Interviewer: The target is LST7 from Saccharomyces cerevisiae: MSSTVISLAHFCDKHGPRIISVTQSAEKGTLGEELLVPDYPTESYCESCLLQFPEESTRSMRCFIEDVPFITTQYSSIRYQLLNSIIKRAFSEETMIYDNMPFIFFDDLRGLNLVIGFKLYDENARGNERRYCFILTVDSRSHDDSMKMLSEHWNFIIGGFDKMIAYIKNIHKSEFLGKNKTVENNLETLNNNAFIGSYLRANKSKFGRNLVSLTDDKFLFVRIHKWNSFLLHTVMNENKLP

The starting binder is an antibody Fv: VH: QVELVQSGAEVKKPGESLKISCKGSGYPFTDYWIGWVRQAPGKGLEWMGIIFPGDSDTRYSPSFQGQVTISADKSISTAYLQWSSLKASDTAMYYCARQYFNKGWFDPWGQGTLVTVSS VL: DIALTQPASVSGSPGQSITISCTGTSSDVGTYNYVSWYQQHPGKAPKLMIYDVEKRPSGVSNRFSGSKSGNTASLTISGLQAEDEADYYCSSYTDSDTLVVFGGGTKLTVL

Predicted structure:
Amino acid sequence: MSSTVISLAHFCDKHGPRIISVTQSAEKGTLGEELLVPDYPTESYCESCLLQFPEESTRSMRCFIEDVPFITTQYSSIRYQLLNSIIKRAFSEETMIYDNMPFIFFDDLRGLNLVIGFKLYDENARGNERRYCFILTVDSRSHDDSMKMLSEHWNFIIGGFDKMIAYIKNIHKSEFLGKNKTVENNLETLNNNAFIGSYLRANKSKFGRNLVSLTDDKFLFVRIHKWNSFLLHTVMNENKLP
Amino acid sequence: QVELVQSGAEVKKPGESLKISCKGSGYPFTDYWIGWVRQAPGKGLEWMGIIFPGDSDTRYSPSFQGQVTISADKSISTAYLQWSSLKASDTAMYYCARQYFNKGWFDPWGQGTLVTVSS
Amino acid sequence: DIALTQPASVSGSPGQSITISCTGTSSDVGTYNYVSWYQQHPGKAPKLMIYDVEKRPSGVSNRFSGSKSGNTASLTISGLQAEDEADYYCSSYTDSDTLVVFGGGTKLTVL
Repeated sequence: MSSTVISLAHFCDKHGPRIISVTQSAEKGTLGEELLVPDYPTESYCESCLLQFPEESTRSMRCFIEDVPFITTQYSSIRYQLLNSIIKRAFSEETMIYDNMPFIFFDDLRGLNLVIGFKLYDENARGNERRYCFILTVDSRSHDDSMKMLSEHWNFIIGGFDKMIAYIKNIHKSEFLGKNKTVENNLETLNNNAFIGSYLRANKSKFGRNLVSLTDDKFLFVRIHKWNSFLLHTVMNENKLP
Repeated sequence: QVELVQSGAEVKKPGESLKISCKGSGYPFTDYWIGWVRQAPGKGLEWMGIIFPGDSDTRYSPSFQGQVTISADKSISTAYLQWSSLKASDTAMYYCARQYFNKGWFDPWGQGTLVTVSS
Repeated sequence: DIALTQPASVSGSPGQSITISCTGTSSDVGTYNYVSWYQQHPGKAPKLMIYDVEKRPSGVSNRFSGSKSGNTASLTISGLQAEDEADYYCSSYTDSDTLVVFGGGTKLTVL
């Protein structure tokens, strides 16, 4: 009965805080099909904000863990305003350092939220960096119950987010180094400063890129979906899976 | 060094059209929103709308939707505020200001353009 | 338009500290740390003094500080000087899509 979700969000240079993806379960007997049909305005989403699956036009994904469906979409019609409020507060907190240090906030309106922020280099972004966070939201009426559940799963959740962040950072670093090595090799063989300057400008976008572009991994959001579904399933089924 | 310079004061009659300008310099003009703010004589600040010059994405306050047109020419780093038919109630100071993101703070501000509409 | 509530005026003597309040709702000031403050001298454009509740832009004196408690943000000016006499406006991020709201303004008089 817990409305526990995992969100990935970023701070967009144009739009400020934006949700990129929300992963949640459809409980047994619930019509998960409603979650698969996103009803959201796409005009509010730039390239850096988009949830991008490998298949063209796909905006949601579902998997099953022990007959429980887990769904990832960019927009949660059930909890949109609450999640939007949560990410706007998360990115406004002075204590978020963006170096994988977790922090928690709770109130009666937004529930308990565990946040881990991280940064990626992006030459197209202001200050050459993009800010992201993963958020576990536990929507419980009792602060003590939410804190008890979080404390029982603390190392598991933090470790899970750290692993996904490390994966993202590593493949982003590999993509960046691969691009720079190719450009360096071309510079050495061409020995043409005018051509080189034009080539570098032609390869740059004025505005930010999504995570698929930053990592060159078209399956990145499939991996995030499956990982977050696993984390949620474990948290929701406390001593079921030893 | 970062500046917004607005066009000069205007004295107009009701029914006339008007287009005032706001030129940005010293920063990447297409990377930030430009907001327009009205201040009627002796009154407070009132947000009118914003434009993102990089793609011309334009948003209006409900109070000003259909009353003005906000536009930009990114080739000359200039934003515009335009009326097709001025009213006496349009008499005010009009500021442009750079916004960090679409709901962010305003810095810097232009010097303002006084618009006076009277018979 | 929905506006943030500010006192119409405040006054103080040179060297004193004064505080200007800006009261909103849980849908703006209470929820978000995106409150900004502007100083406006007569006939001049507003100037950003505080952003993100408590942060000062480069070039703004450390006599200006900001804070928030519940649905109320505050601008505090310490060591009051004659040049601080101006109108002060708060502004806040809201839950509405493109809307930024201003307070009604506070006239600061330095006695």

What does the site look like?

Designer: It spans an LST7 loop around K14, a helical stretch bearing K88 and S92, and loop residues E94 and R126. All structures and binding outcomes here are computed, with none measured. Binder residues are marked VH or VL, and numbering runs sequentially along each chain.

Interviewer: The first step makes two VH substitutions, D to E at position 55 and N to T at position 102. What happens?

Designer: VH D55 forms a salt bridge with target K14, and VH N102 hydrogen bonds to that lysine, backbone to backbone. The variant greatly underperforms the start in silico, with no reliable placement. A longer acid or a branched threonine might disturb the fit around K14.

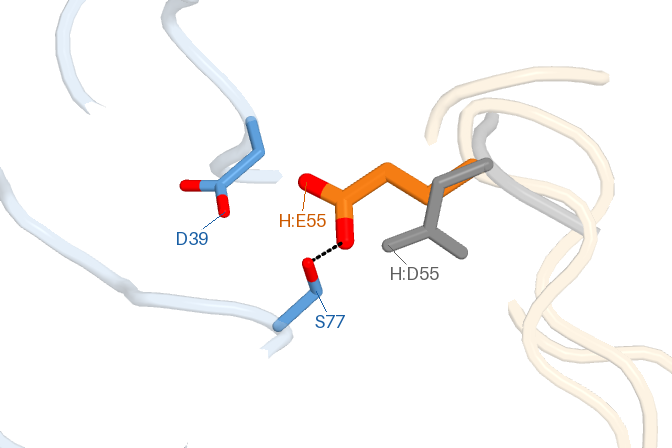
D to E at VH position 55, overlaid near target D39 and S77, with the old side chain gray, the new orange and target residues blue. Here and below, any dashes link polar atoms that lie close in one sampled model; the text follows the consensus of the predictions, so the two can differ.

Interviewer: What about D to Y at VH position 31, N to Q at VH position 102 and T to D at VL position 31?

Designer: The backbones of VH D31 and VH N102 bond to target R126 and K14 respectively, while VL T31 grazes target S85 and R110. This combination underperforms badly. Its binding mode is uncertain, and no single substitution can be blamed.

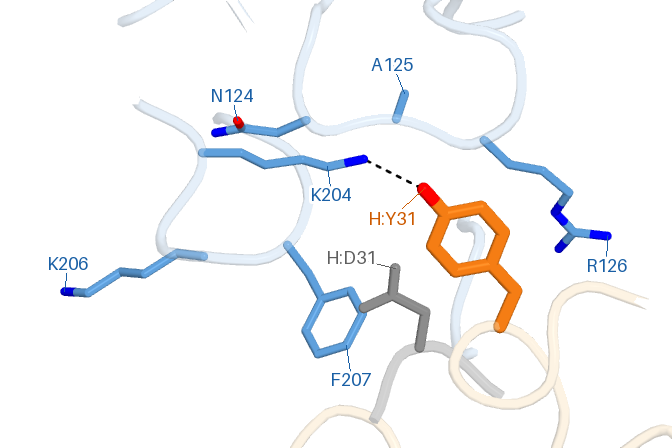
D to Y at VH position 31, with target R126, K204 and F207.

Interviewer: And W to Y at VH position 33, N to T at VH position 102 and T to W at VL position 31?

Designer: VH W33 lies against target K14 and, like VH N102, bonds to its backbone; VL T31 makes only glancing contact. Again the variant falls far below the start, without a dependable pose. A smaller ring may support K14 less well, but the other substitutions could matter as much.

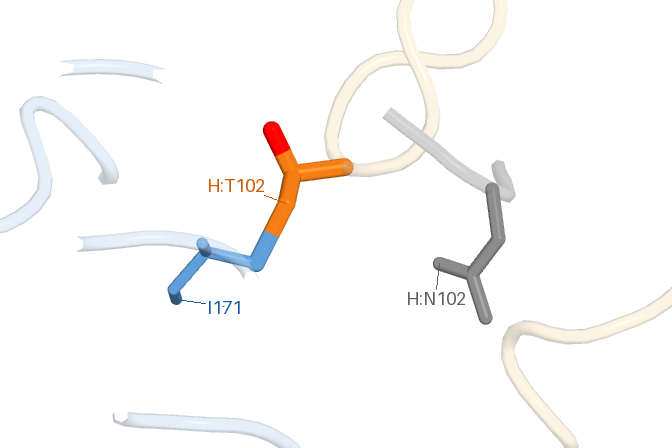
N to T at VH position 102, overlaid near target I171.

Interviewer: Next, all in VH: F to Y at position 52, Y to P at position 100 and N to Q at position 102?

Designer: VH F52 touches target K14 and F207. VH Y100 touches target F11 and bonds through its backbone to R126, and VH N102 holds the K14 backbone. Together the substitutions outperform the start in silico, giving the new working design.

VH Y52 keeps the K14 contact, both backbone bonds survive, and VH Q102 also rests against target H15. Proline may stiffen the loop in a useful shape, though the credit belongs to the set.

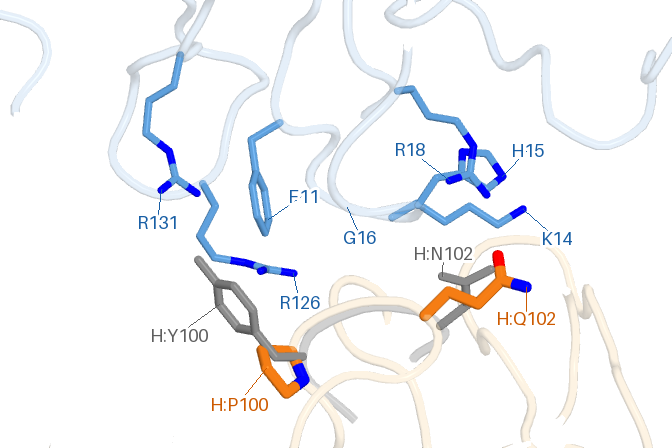
Y to P at VH position 100 and N to Q at VH position 102, with target F11, K14, H15 and R126.

Interviewer: From there, what does Y to Q at VH position 52 do?

Designer: The tyrosine leans on target K14. Glutamine underperforms the working design by a wide margin, leaving the pose unresolved. A flat ring probably covers the lysine's hydrocarbon stem better than a flexible amide does.

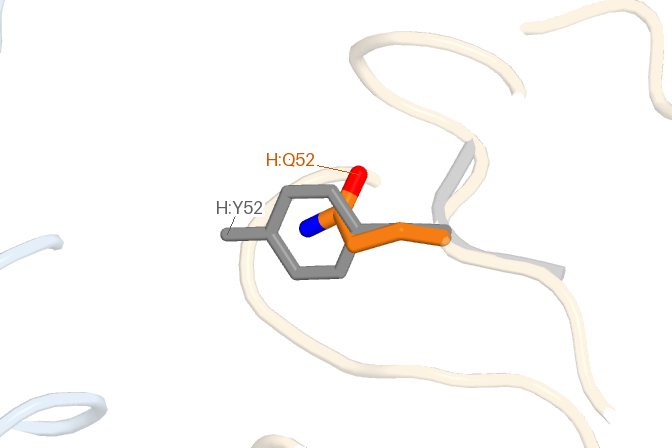
Y to Q at VH position 52, overlaid, with no target residue near enough to draw.

Interviewer: Suppose we take P to Y at VH position 100, Q to N at VH position 102 and Y to H at VL position 93.

Designer: VH P100 bonds to target R126, VH Q102 meets K14 and H15, and VL Y93 sits against K88. In silico, this underperforms severely, and no trustworthy complex emerges. Undoing the VH loop substitutions, shrinking the VL ring, or both could be responsible.

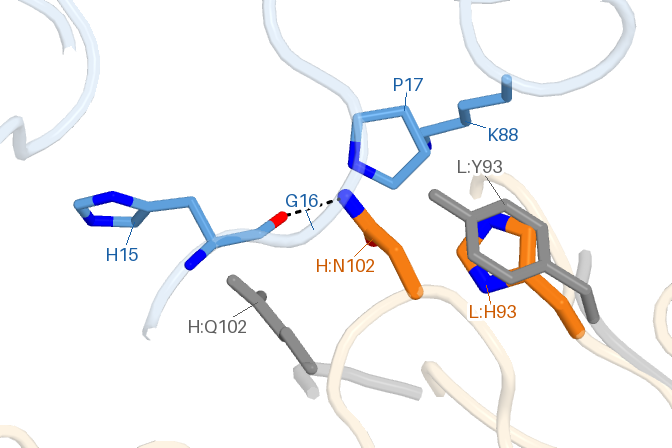
Q to N at VH position 102 and Y to H at VL position 93, overlaid near target H15, P17 and K88.

Interviewer: How does K to F at VH position 103 fare?

Designer: That lysine sits near target K88, positive beside positive. Phenylalanine greatly outperforms it in silico and joins the working design. The ring nestles against target P17 and K88, while VL T31 and VL Y32 gain contact with R89. This lone substitution likely helps by both removing repulsion and adding nonpolar packing.

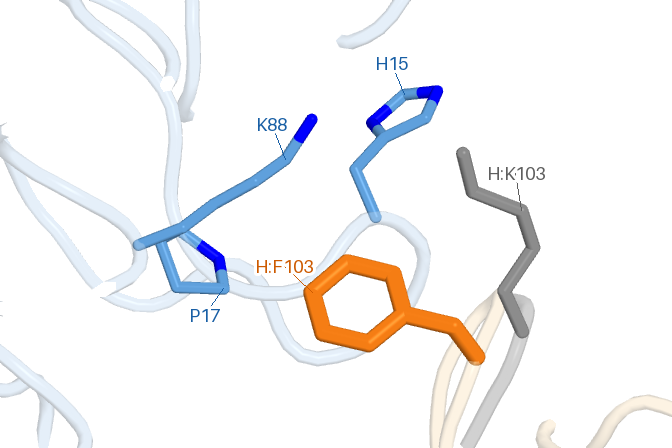
K to F at VH position 103, with target H15, P17 and K88.

Interviewer: And F to V at VH position 101?

Designer: The phenylalanine lies against target F11 and G16. Valine underperforms it, although both contacts remain. VL Y32 gains a hydrogen bond to target R110, but VL T31 loses its packing there and VL Y93 loses a hydrogen bond to K88. Perhaps the smaller side chain lets the interface settle differently.

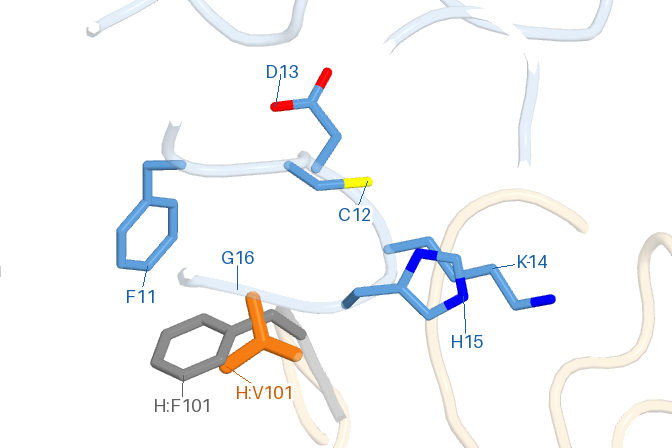
F to V at VH position 101, with target F11 through G16.

Interviewer: What comes of D to V at VH position 55?

Designer: The aspartate pairs with target K14. With valine, the design underperforms heavily in silico and cannot be placed with confidence. Since the earlier variant containing glutamate also fared poorly, both charge and reach may matter, though that comparison involved another substitution.

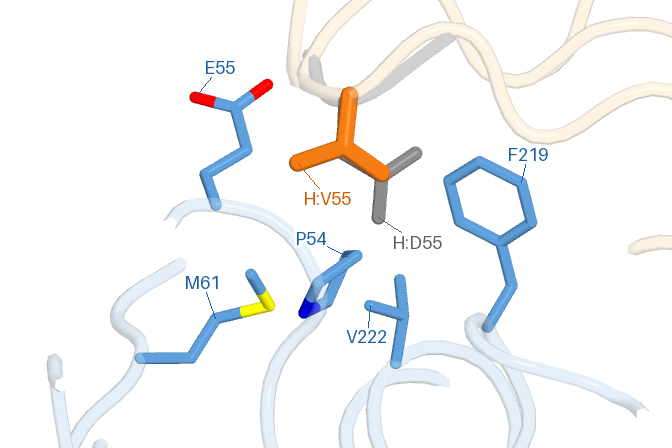
D to V at VH position 55, overlaid near target P54, M61 and F219.

Interviewer: What about F to I at VH position 101?

Designer: The working design still has phenylalanine against target F11 and G16, and isoleucine underperforms it by a large margin. Those contacts persist. VH Q102 gains a hydrogen bond to target R18 and VL D97 a salt bridge to K88, while VL T31 and VL Y32 stop packing against R89, and VL Y34 against K88. Like valine, isoleucine branches near the backbone, which might distort the loop. The contacts don't clearly explain why it costs more.

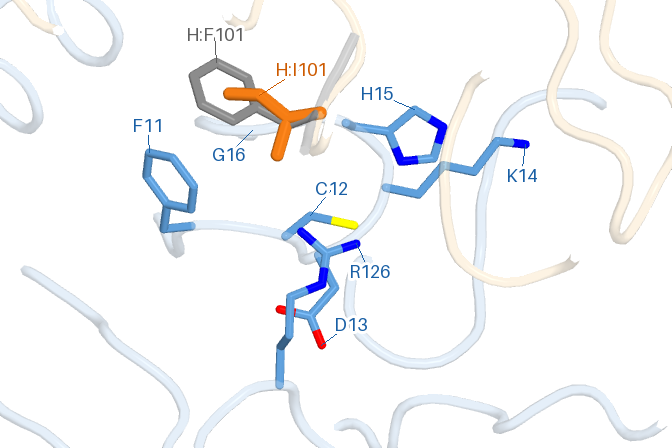
F to I at VH position 101, with target F11, G16 and R126.

Interviewer: And F to Y at VH position 101, together with E to K at VL position 54?

Designer: VH F101 touches target F11 and G16, while VL E54 faces another negative charge, target E94. The pair slightly outperforms the working design in silico and is carried forward. VH Y101 preserves the ring's contacts, and VL K54 forms a salt bridge with E94. Turning repulsion into attraction is a plausible reason, but neither substitution is tested alone.

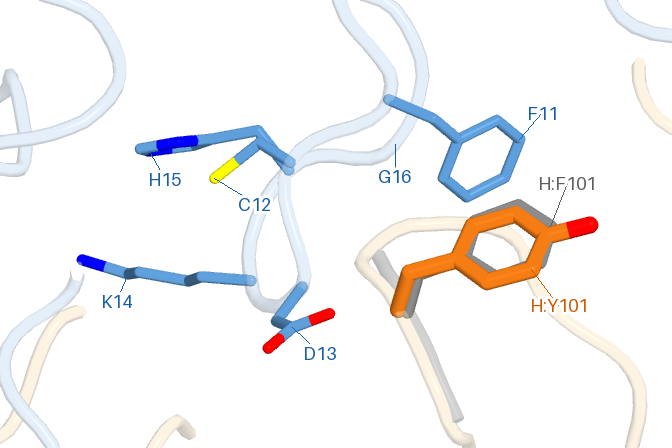
F to Y at VH position 101, with target F11 through G16.

Interviewer: What follows from Y to K at VL position 34?

Designer: This tyrosine rests on target K88 and S92 and hydrogen bonds to the K88 backbone. Lysine underperforms it sharply. It touches and bonds to S92, but the binder shifts. VH F103 loses target P17 and K88, and VL T31 loses R89. New contacts from VH D31 to target K204 and VH Y101 to H15 apparently cannot compensate. Trading a ring for a positive charge beside K88 probably unseats this region.

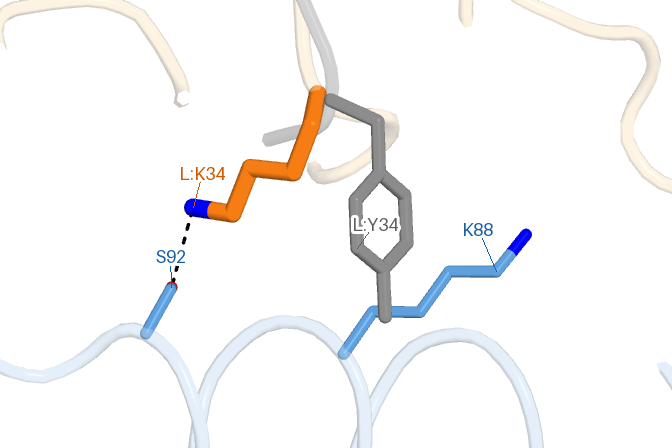
Y to K at VL position 34, overlaid near target K88 and S92.

Interviewer: How about D to W at VH position 31 with W to D at VH position 33?

Designer: VH D31 has its backbone bond to target R126 and, in this design, a salt bridge to R201. VH W33 packs against and bonds to K14. The swap underperforms in silico. VH W31 keeps the backbone bond, adds a bond to target K204 and spreads over A125, R126, Y199 and K204, but VH D33 scarcely reaches K14. Losing the grip on K14, the R201 bridge, or both may outweigh the added surface.

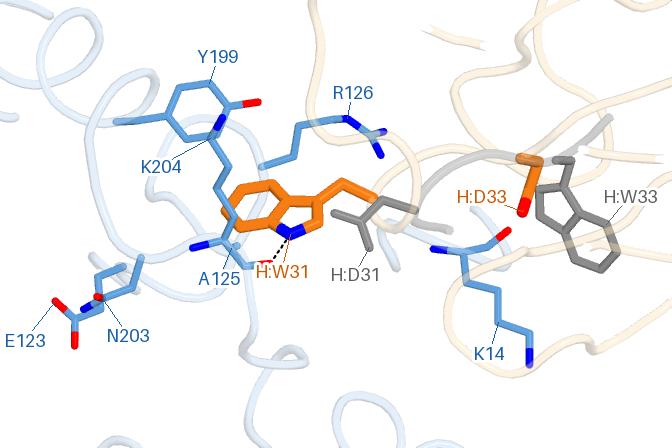
D to W at VH position 31 and W to D at VH position 33, with target K14, R126, Y199 and K204.

Interviewer: And Y to D at VH position 32?

Designer: The tyrosine lies against target R126. Aspartate comes out about level in silico, so the working design keeps tyrosine. A salt bridge to R126 replaces the packing, suggesting that either interaction serves comparably.

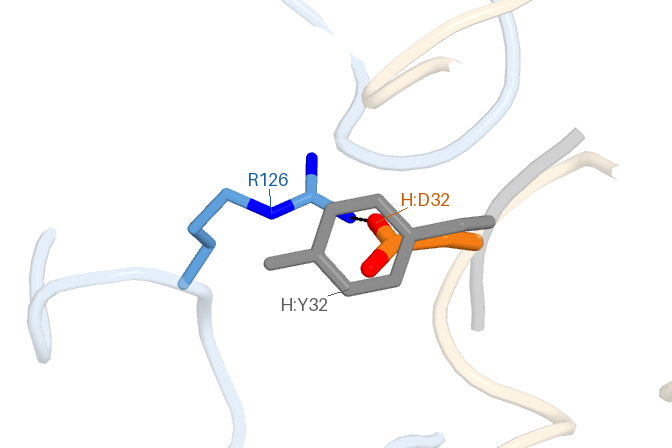
Y to D at VH position 32, with target R126.

Interviewer: Which design ranks highest overall?

Designer: The one from step eleven, which far outperforms the start in silico. It carries VH Y52, P100, Y101, Q102 and F103, plus VL K54: VH: QVELVQSGAEVKKPGESLKISCKGSGYPFTDYWIGWVRQAPGKGLEWMGIIYPGDSDTRYSPSFQGQVTISADKSISTAYLQWSSLKASDTAMYYCARQPYQFGWFDPWGQGTLVTVSS VL: DIALTQPASVSGSPGQSITISCTGTSSDVGTYNYVSWYQQHPGKAPKLMIYDVKKRPSGVSNRFSGSKSGNTASLTISGLQAEDEADYYCSSYTDSDTLVVFGGGTKLTVL

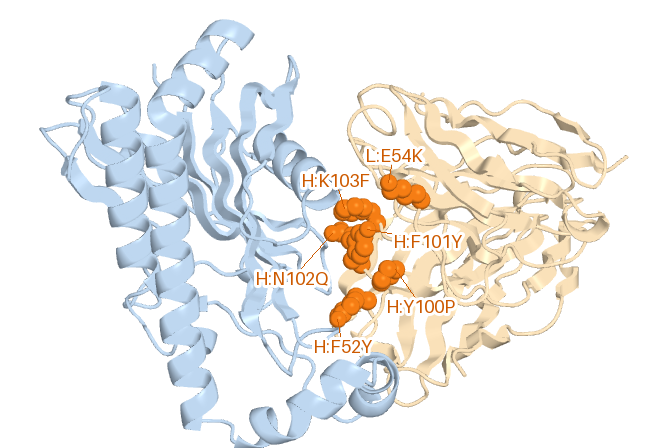
The whole final complex, with the target pale blue, the binder pale orange and side chains that differ from the start as orange spheres.

Interviewer: So what does this target want from a binder?

Designer: The predictions favor surrounding target K14 with aromatic rings at VH positions 33 and 52, aspartates at VH positions 55 and 57, and a backbone bond from VH position 102. They favor an aromatic at VH position 101 against target F11 and G16, with VH P100 and VH Q102 supported only as part of a set.

Along the target helix, they favor uncharged rings, especially VH F103 and VL Y34. Lysine at VL position 54 may help opposite target E94, and VH position 32 accepts tyrosine or aspartate beside R126.

They argue against positive charges near target K88, valine or isoleucine at VH position 101, and stripping rings or acids from around target K14.